The target is a cupin 2 conserved barrel domain-containing protein from bacteria, and the sequence shown may be one domain of it. Cupins are named for their small, barrel-shaped fold built from β-strands.

Target sequence: MNKVFCLFIIFFSISCAKIEKDYILPEEVSPDVYKVLLENEDVKVLEVTFAPGQSDNMHDHGVMTFYAVKGGKLQATLTDGTVRENKAPDGFVGHRNTRTTHQMKNMSNDTVKVIIVEHKNIKPIKN

The binder is a nanobody, a single antibody domain that usually grips its target with three loops, CDR1, CDR2 and CDR3. Residues are numbered sequentially along each chain.

Starting nanobody: QVQLVESGGGLVQAGGSLRLSCAASGSISSFKFIGWYRQAPGKQRELVAAIFGGGTINYADSVKGRFTLSRDNAKNTVYLQMNSLKPEDTAVYYCNVILKPAYWGQGTQVTVSS

The predicted pose of the binder on its target:
Amino acid sequence: MNKVFCLFIIFFSISCAKIEKDYILPEEVSPDVYKVLLENEDVKVLEVTFAPGQSDNMHDHGVMTFYAVKGGKLQATLTDGTVRENKAPDGFVGHRNTRTTHQMKNMSNDTVKVIIVEHKNIKPIKN
Amino acid sequence: QVQLVESGGGLVQAGGSLRLSCAASGSISSFKFIGWYRQAPGKQRELVAAIFGGGTINYADSVKGRFTLSRDNAKNTVYLQMNSLKPEDTAVYYCNVILKPAYWGQGTQVTVSS
Repeated sequence: MNKVFCLFIIFFSISCAKIEKDYILPEEVSPDVYKVLLENEDVKVLEVTFAPGQSDNMHDHGVMTFYAVKGGKLQATLTDGTVRENKAPDGFVGHRNTRTTHQMKNMSNDTVKVIIVEHKNIKPIKN
Repeated sequence: QVQLVESGGGLVQAGGSLRLSCAASGSISSFKFIGWYRQAPGKQRELVAAIFGGGTINYADSVKGRFTLSRDNAKNTVYLQMNSLKPEDTAVYYCNVILKPAYWGQGTQVTVSS
């Protein structure tokens, strides 16, 4: 009985450590771009600010909803080096239900500002 | 504070090989991301090889099968083995390591002559 309980605890702990090691928090790697406005057990709200031509670092998002306070042209570099461009007007609203791993650059001549709501209790779907 | 120093660049004929090294001044064993980027004159910096803390390794299509990323945790060093080099591979190559904050090296020049 005691050995079975210990094995269960060890098994569970290993899984948690692996998940934590893989995740790159945007506010930790790019604190000049990402500011945490609010975090509780349900959501993390990030204020994202890119100066003209500014890049961040490779980072992750969970399931998220986002709002462009000040839109612009952003370039995303994916994990395999693929580059994608997105242009969003002011007031654009988007949602992604998959895990996002990318690096971003503001290709605009103006500041880009986005509010991101990460939904901590929604598991990302697979592609 | 971790310092990254790239080396192993230089001039090579097309079809040749180079091995780039990125030596870290401290432990990188707890890395979340290690990437090799390159930037040719007048072009955007591009990611060519990456490894994540979970062990996943990705390569850009333009280098897949020719470049191999590896590391030696005991030496705090990351390598990029570049084989079958083409003139299109001419660029400054940068090493990027994410532990908690992100660190970048100064870059090393690779020039591939026809």

The site on the target combines a loop running from K21 to I24, a short helical stretch with E28 and V29, a loop around N57 and M58, and a strand surface including T77, T79, T101 and Q103. It is greasy in the middle, around I24, V29 and M58, with acidic D22 and E28 close by and polar threonines to one side. In the starting model, the nanobody's I98 and F33 covered the greasy part, K32 paired with E28, and F52 lay over M58, T79 and T101. The structures and the verdicts on binding below are all computed: they are a prediction model's reasonable guesses, and nothing here was measured.

The first substitution was I98F, in CDR3. As a result of I98F, predicted affinity decreased sharply. The binder's I98 had nestled against the target's I24, V29 and M58, three greasy side chains. With F98 the model found no placement it could trust. Phenylalanine is greasy too, so its larger, flat ring was probably the problem. I98 stayed.

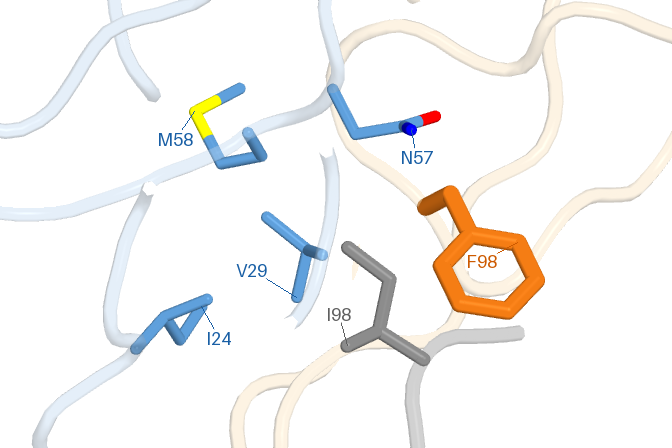
Close-up of I98F, with the old side chain in gray, the new one in orange and target residues I24, V29, N57 and M58 in blue, the variant laid onto the earlier design's pose. These views use one predicted model apiece and draw its polar contacts as dashes; only those that persist from model to model count as bonds in the text.

Next came G54S, in CDR2. If G54S was made, binding to the target was predicted to be better, and the substitution was carried forward. G54 had made a hydrogen bond from its backbone to the target's D22. In the new model S54 made only slight contact with D22, and the binder's F52 no longer touched M58. These contacts don't account for the gain, though a small polar side chain is at least compatible with an acidic neighbor.

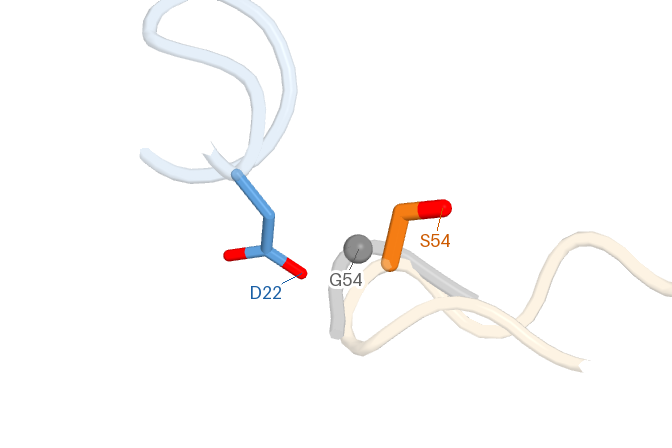
Close-up of G54S, with target residue D22.

The working design now carried S54, and I98H was tried on it. With I98H installed, the binder was predicted to be a far inferior one. I98 still sat against the target's I24, V29 and M58, while H98 gave no dependable pose. Histidine is more polar than isoleucine, which probably suits these greasy neighbors poorly. I98 was kept.

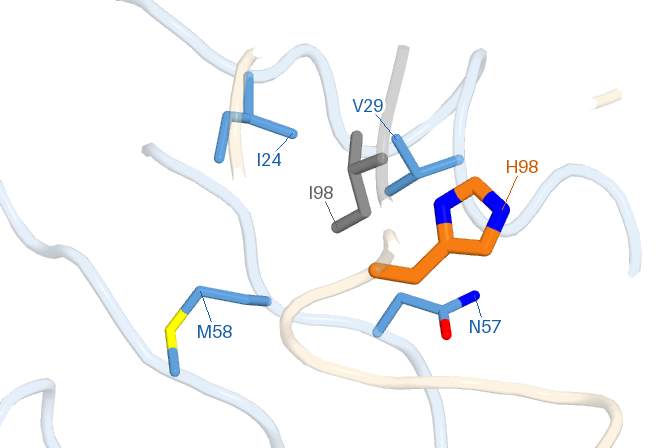
Close-up of I98H, with target residues I24, V29, N57 and M58, the variant laid onto the earlier design's pose.

S54F revisited the CDR2 position beside the target's D22. Given S54F, the variant was expected to fall far short of the working design in binding the target. S54 had touched D22 only lightly, and with F54 the interface could not be modelled with confidence. A bulky, greasy ring probably fits poorly next to a charged aspartate. Serine stayed.

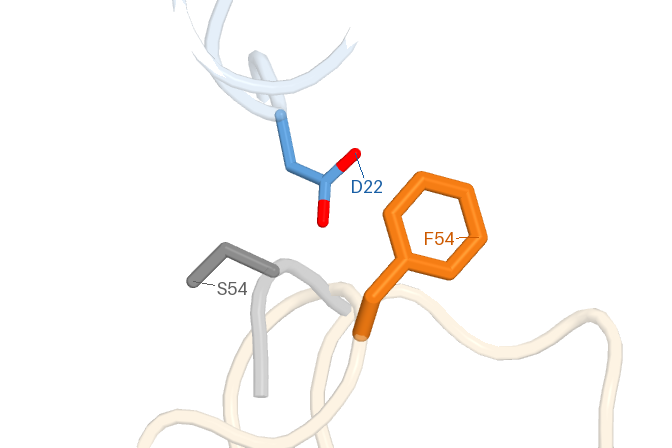
Close-up of S54F, with target residue D22, the variant laid onto the earlier design's pose.

A102P changed a CDR3 residue that rested on the target's N57. Following A102P, the modelled complex showed badly impaired binding. The whole pose shifted, and P102 held no steady contact with the target. Elsewhere, the binder's K32 lost a hydrogen bond to the backbone of Y23, Y37 came away from Q103, and Q44 lost its hydrogen bond to K105. Proline is unusually rigid, so it may have disturbed the loop. A102 remained.

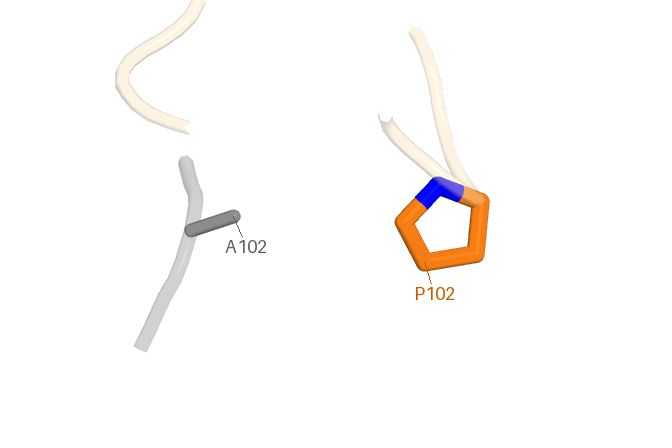
Close-up of A102P, with the old binder laid onto the new pose and no target residue close enough to be drawn.

K32L, in CDR1, against the target: by prediction, a large regression from the working design. The side chain of K32 had made a hydrogen bond to the backbone of the target's Y23 while lying against I24. L32 kept I24 and added K21, but the hydrogen bond was gone. S54 gained one to D22, and I98 lost its touch on I24. Leucine has no charge or polar group to offer, a likely reason for the drop near D22 and E28. K32 stayed.

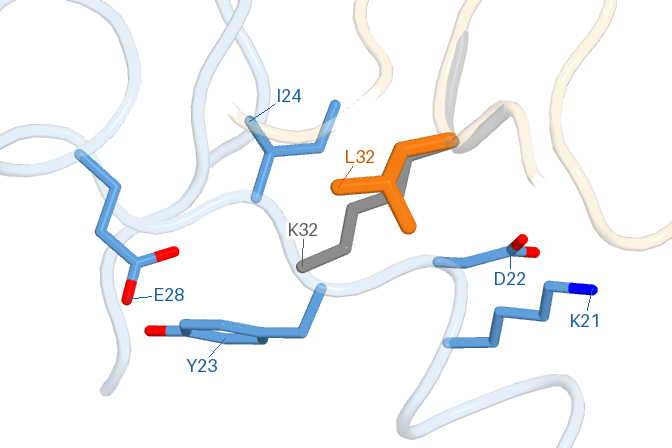
Close-up of K32L, with target residues K21, D22, Y23, I24 and E28.

I98F was then tried again, this time with S54 in place. As a result of I98F, predicted affinity again fell a long way. I98 made the same contacts with the target's I24, V29 and M58 as before, and F98 once more left the model without a convincing pose. The change at position 54 had not made room for the larger ring, it seems. The working design was unchanged.

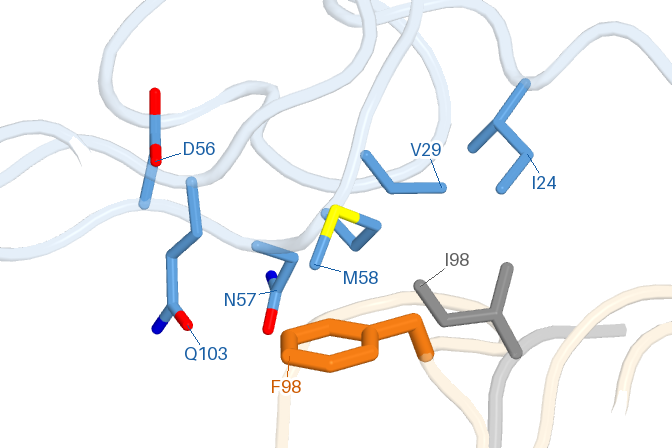
Close-up of I98F on the S54 design, with target residues I24, V29, D56, N57, M58 and Q103, the variant laid onto the earlier design's pose.

F33L trimmed an aromatic residue in CDR1. If F33L was made, binding to the target was predicted to be much poorer. F33 had covered the target's I24 and M58, and L33 had no reliable pose. Leucine is greasy but smaller and has no ring, so it probably covers less of this surface. F33 was retained.

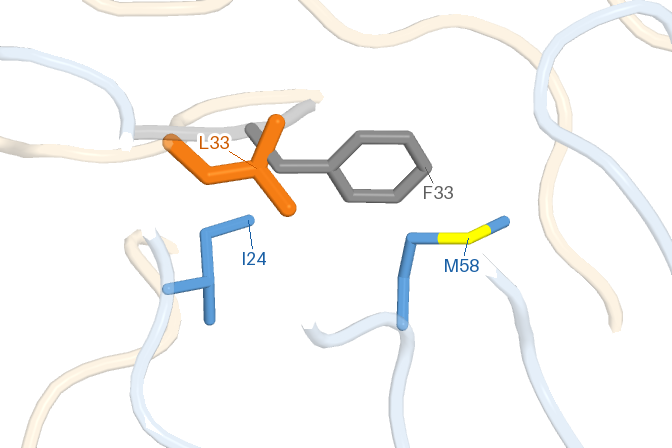
Close-up of F33L, with target residues I24 and M58.

K32F put an aromatic ring where the CDR1 lysine had been. With K32F installed, the binder was predicted to be far inferior. K32 had held the backbone of the target's Y23 by a hydrogen bond and rested on I24; F32 yielded no trustworthy pose. As with leucine, the substitution removed a positive charge from an acidic neighborhood, which probably counted against it. The lysine stayed.

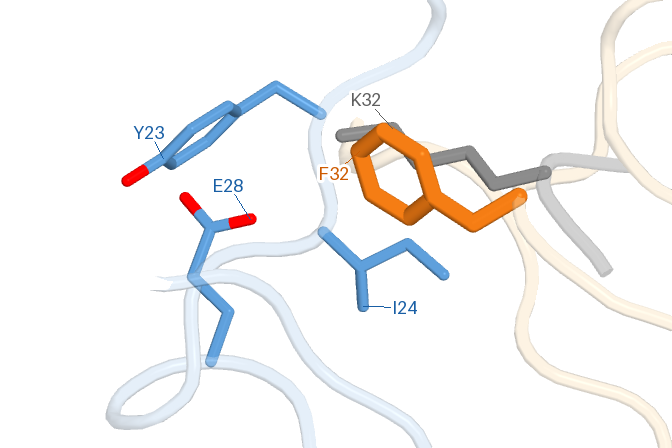
Close-up of K32F, with target residues Y23, I24 and E28, the variant laid onto the earlier design's pose.

K32I tested a branched greasy side chain at the same place. Given K32I, the variant was expected to fall far short of the working design. I32 still touched the target's I24 but lost the hydrogen bond to Y23. S54 picked up a hydrogen bond to D22, while L47 lost G81, F52 lost T101 and I98 lost M58. Again, the missing charge and polarity are the likeliest cause. K32 was kept.

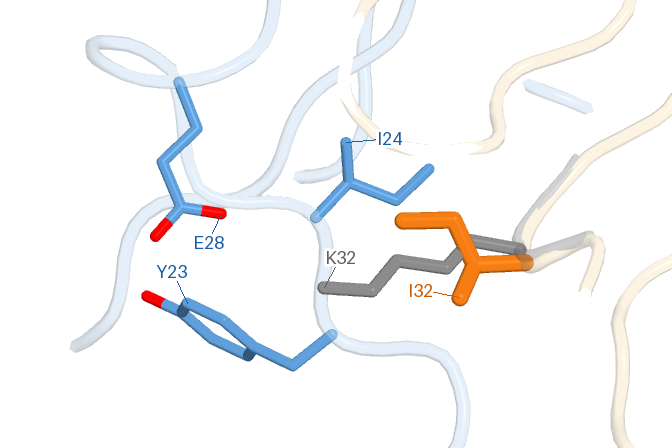
Close-up of K32I, with target residues Y23, I24 and E28.

F33W enlarged the CDR1 aromatic. Following F33W, the modelled complex showed essentially unchanged binding. W33 kept F33's contacts with the target's I24 and M58 and reached T79 as well. S54 gained a hydrogen bond to D22, while Q44 lost M107. Tryptophan is also a greasy aromatic, which may be why it could stand in here. With no gain to justify it, the substitution was not carried forward.

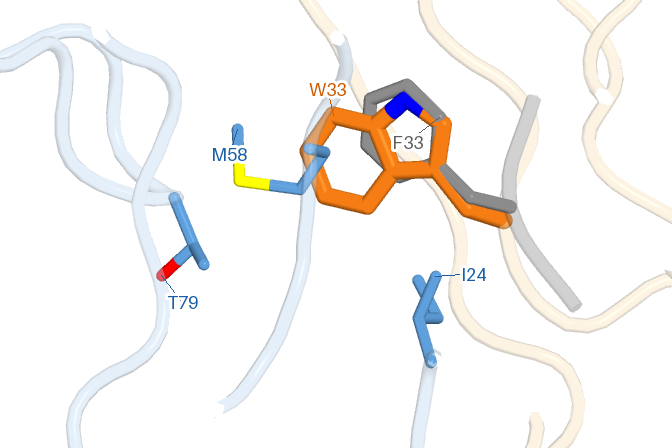
Close-up of F33W, with target residues I24, M58 and T79.

K100R swapped one positively charged CDR3 residue for another. K100R, binder against the target: by prediction, a regression from the working design, though not a drastic one. K100 had lain against the target's E28, and R100 formed a salt bridge with it. That looks like a gain, so the contacts don't explain the poorer result. K100 stayed.

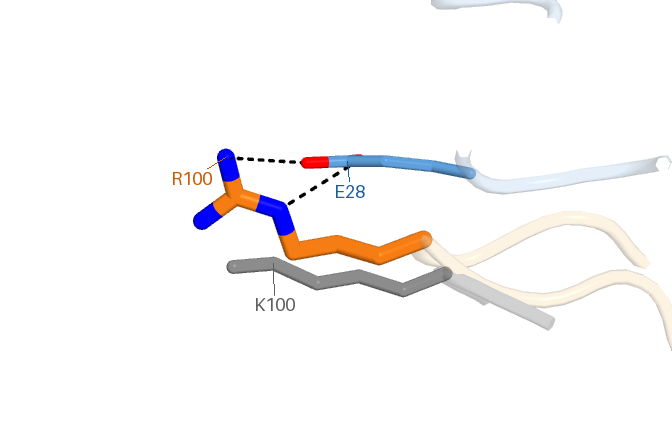
Close-up of K100R, with target residue E28.

F52Q replaced a CDR2 aromatic with a polar side chain. As a result of F52Q, predicted affinity increased, and Q52 joined S54 in the working design. F52 had rested on the target's T79 and T101; Q52 kept only T79. Nearby, the binder's N58 moved from T79 to D80. Fewer contacts don't obviously mean better binding, but glutamine's polarity may suit this threonine-lined patch better than a greasy ring.

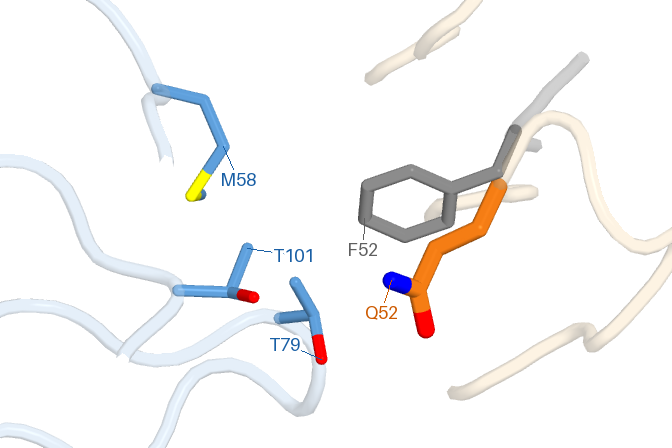
Close-up of F52Q, with target residues M58, T79 and T101.

G53W placed a very large side chain in CDR2. If G53W was made, binding to the target was predicted to be much poorer. G53 had only grazed the target's D22, whereas W53 lay against both K21 and D22. The added contact evidently didn't pay. The sheer size of tryptophan, where there had been no side chain, is a plausible reason. G53 stayed.

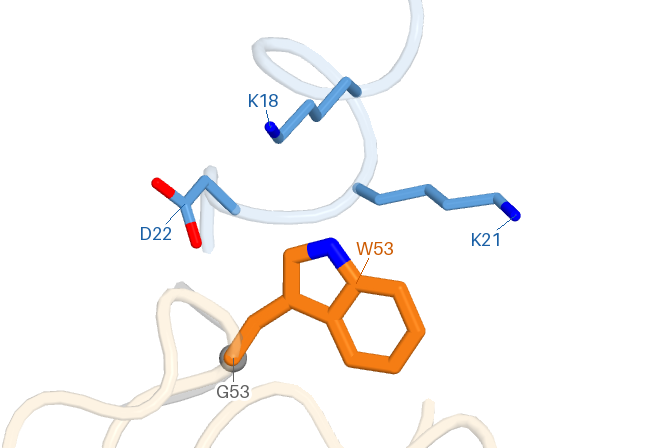
Close-up of G53W, with target residues K18, K21 and D22.

Y59D exchanged a CDR2 tyrosine for an acidic residue. With Y59D installed, the binder was predicted to be an equivalent one. Y59 made only marginal contact with the target's D80, and so did D59. Two negative charges might be expected to repel, but with so little contact the position probably matters little. Y59 was kept.

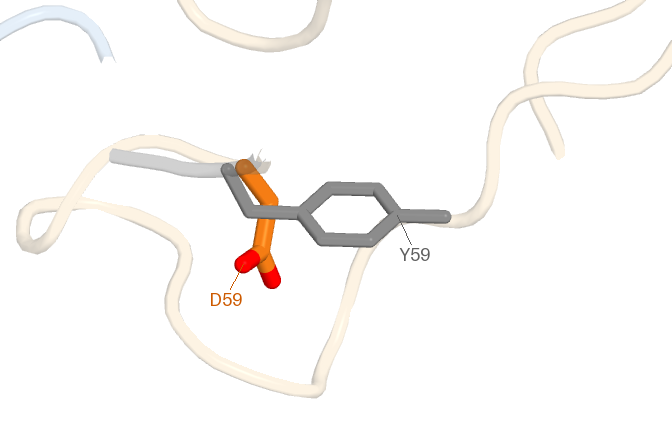
Close-up of Y59D, with no target residue close enough to be drawn.

F33P removed the CDR1 aromatic altogether. Given F33P, the variant was expected to fall far short of the working design. F33 now rested on the target's M58 alone, and P33 gave no pose worth trusting. Proline is smaller, rigid and lacks an aromatic ring, so it probably can't replace phenylalanine here. F33 remained.

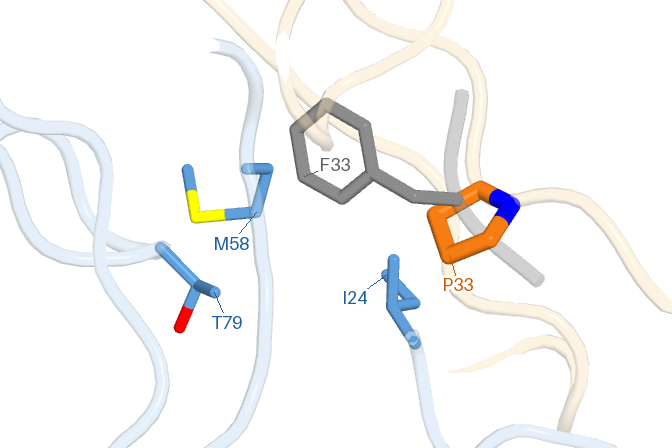
Close-up of F33P, with target residues I24, M58 and T79, the variant laid onto the earlier design's pose.

F33W returned, now with Q52 beside S54. Following F33W, the modelled complex showed severely impaired binding. F33 had rested on the target's M58, but W33 produced no confident placement. The same substitution had been neutral when position 52 was phenylalanine, so tolerance for tryptophan seems to depend on that neighbor. The contacts don't show how. F33 was kept.

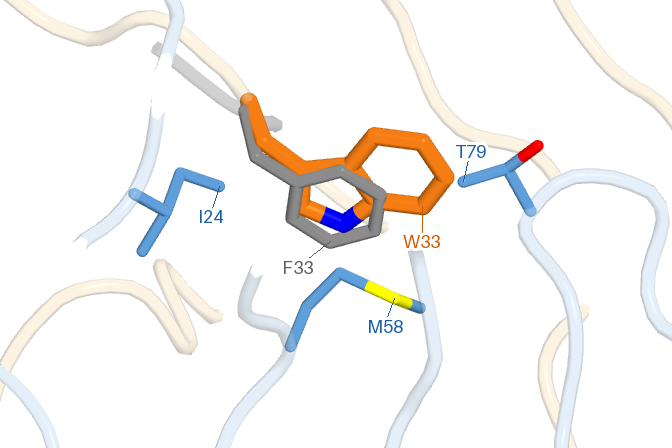
Close-up of F33W on the Q52 design, with target residues I24, M58 and T79, the variant laid onto the earlier design's pose.

The best design overall was therefore the starting nanobody with F52Q/G54S, predicted to bind far better than the start.

Final nanobody: QVQLVESGGGLVQAGGSLRLSCAASGSISSFKFIGWYRQAPGKQRELVAAIQGSGTINYADSVKGRFTLSRDNAKNTVYLQMNSLKPEDTAVYYCNVILKPAYWGQGTQVTVSS

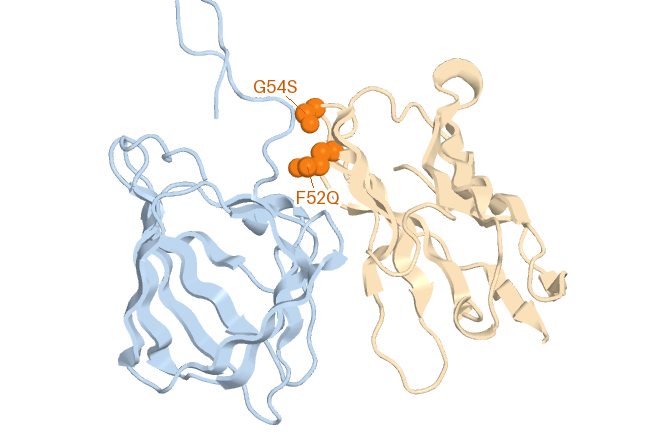
The whole final complex, with the target in pale blue, the binder in pale orange and the side chains that differ from the start as orange spheres.

What does this target want from a binder? The predictions favor a compact greasy residue at 98, against the target's I24, V29 and M58; isoleucine held, while phenylalanine and histidine both failed there. They favor phenylalanine at 33, over M58. Leucine and proline fared badly, and tryptophan was neutral only while F52 was present.

Position 32 calls for lysine, which in the final model bonds to the backbone of Y23 and lies near D22 and I24. Every greasy replacement was predicted to be much worse. Lysine is also preferred at 100, facing E28, although the reason arginine did less well is unclear.

In CDR2, the predictions favor small or polar side chains: glutamine at 52 near T79, serine at 54 by D22, and glycine at 53. Large aromatics at 53 and 54 are best avoided, even when they add contacts. Position 59 seems to matter little, and proline at 102 is a poor choice beside N57. The framework residues Y37, Q44, L47 and W104 also touch the target in the final model, but none was varied, so their importance remains open.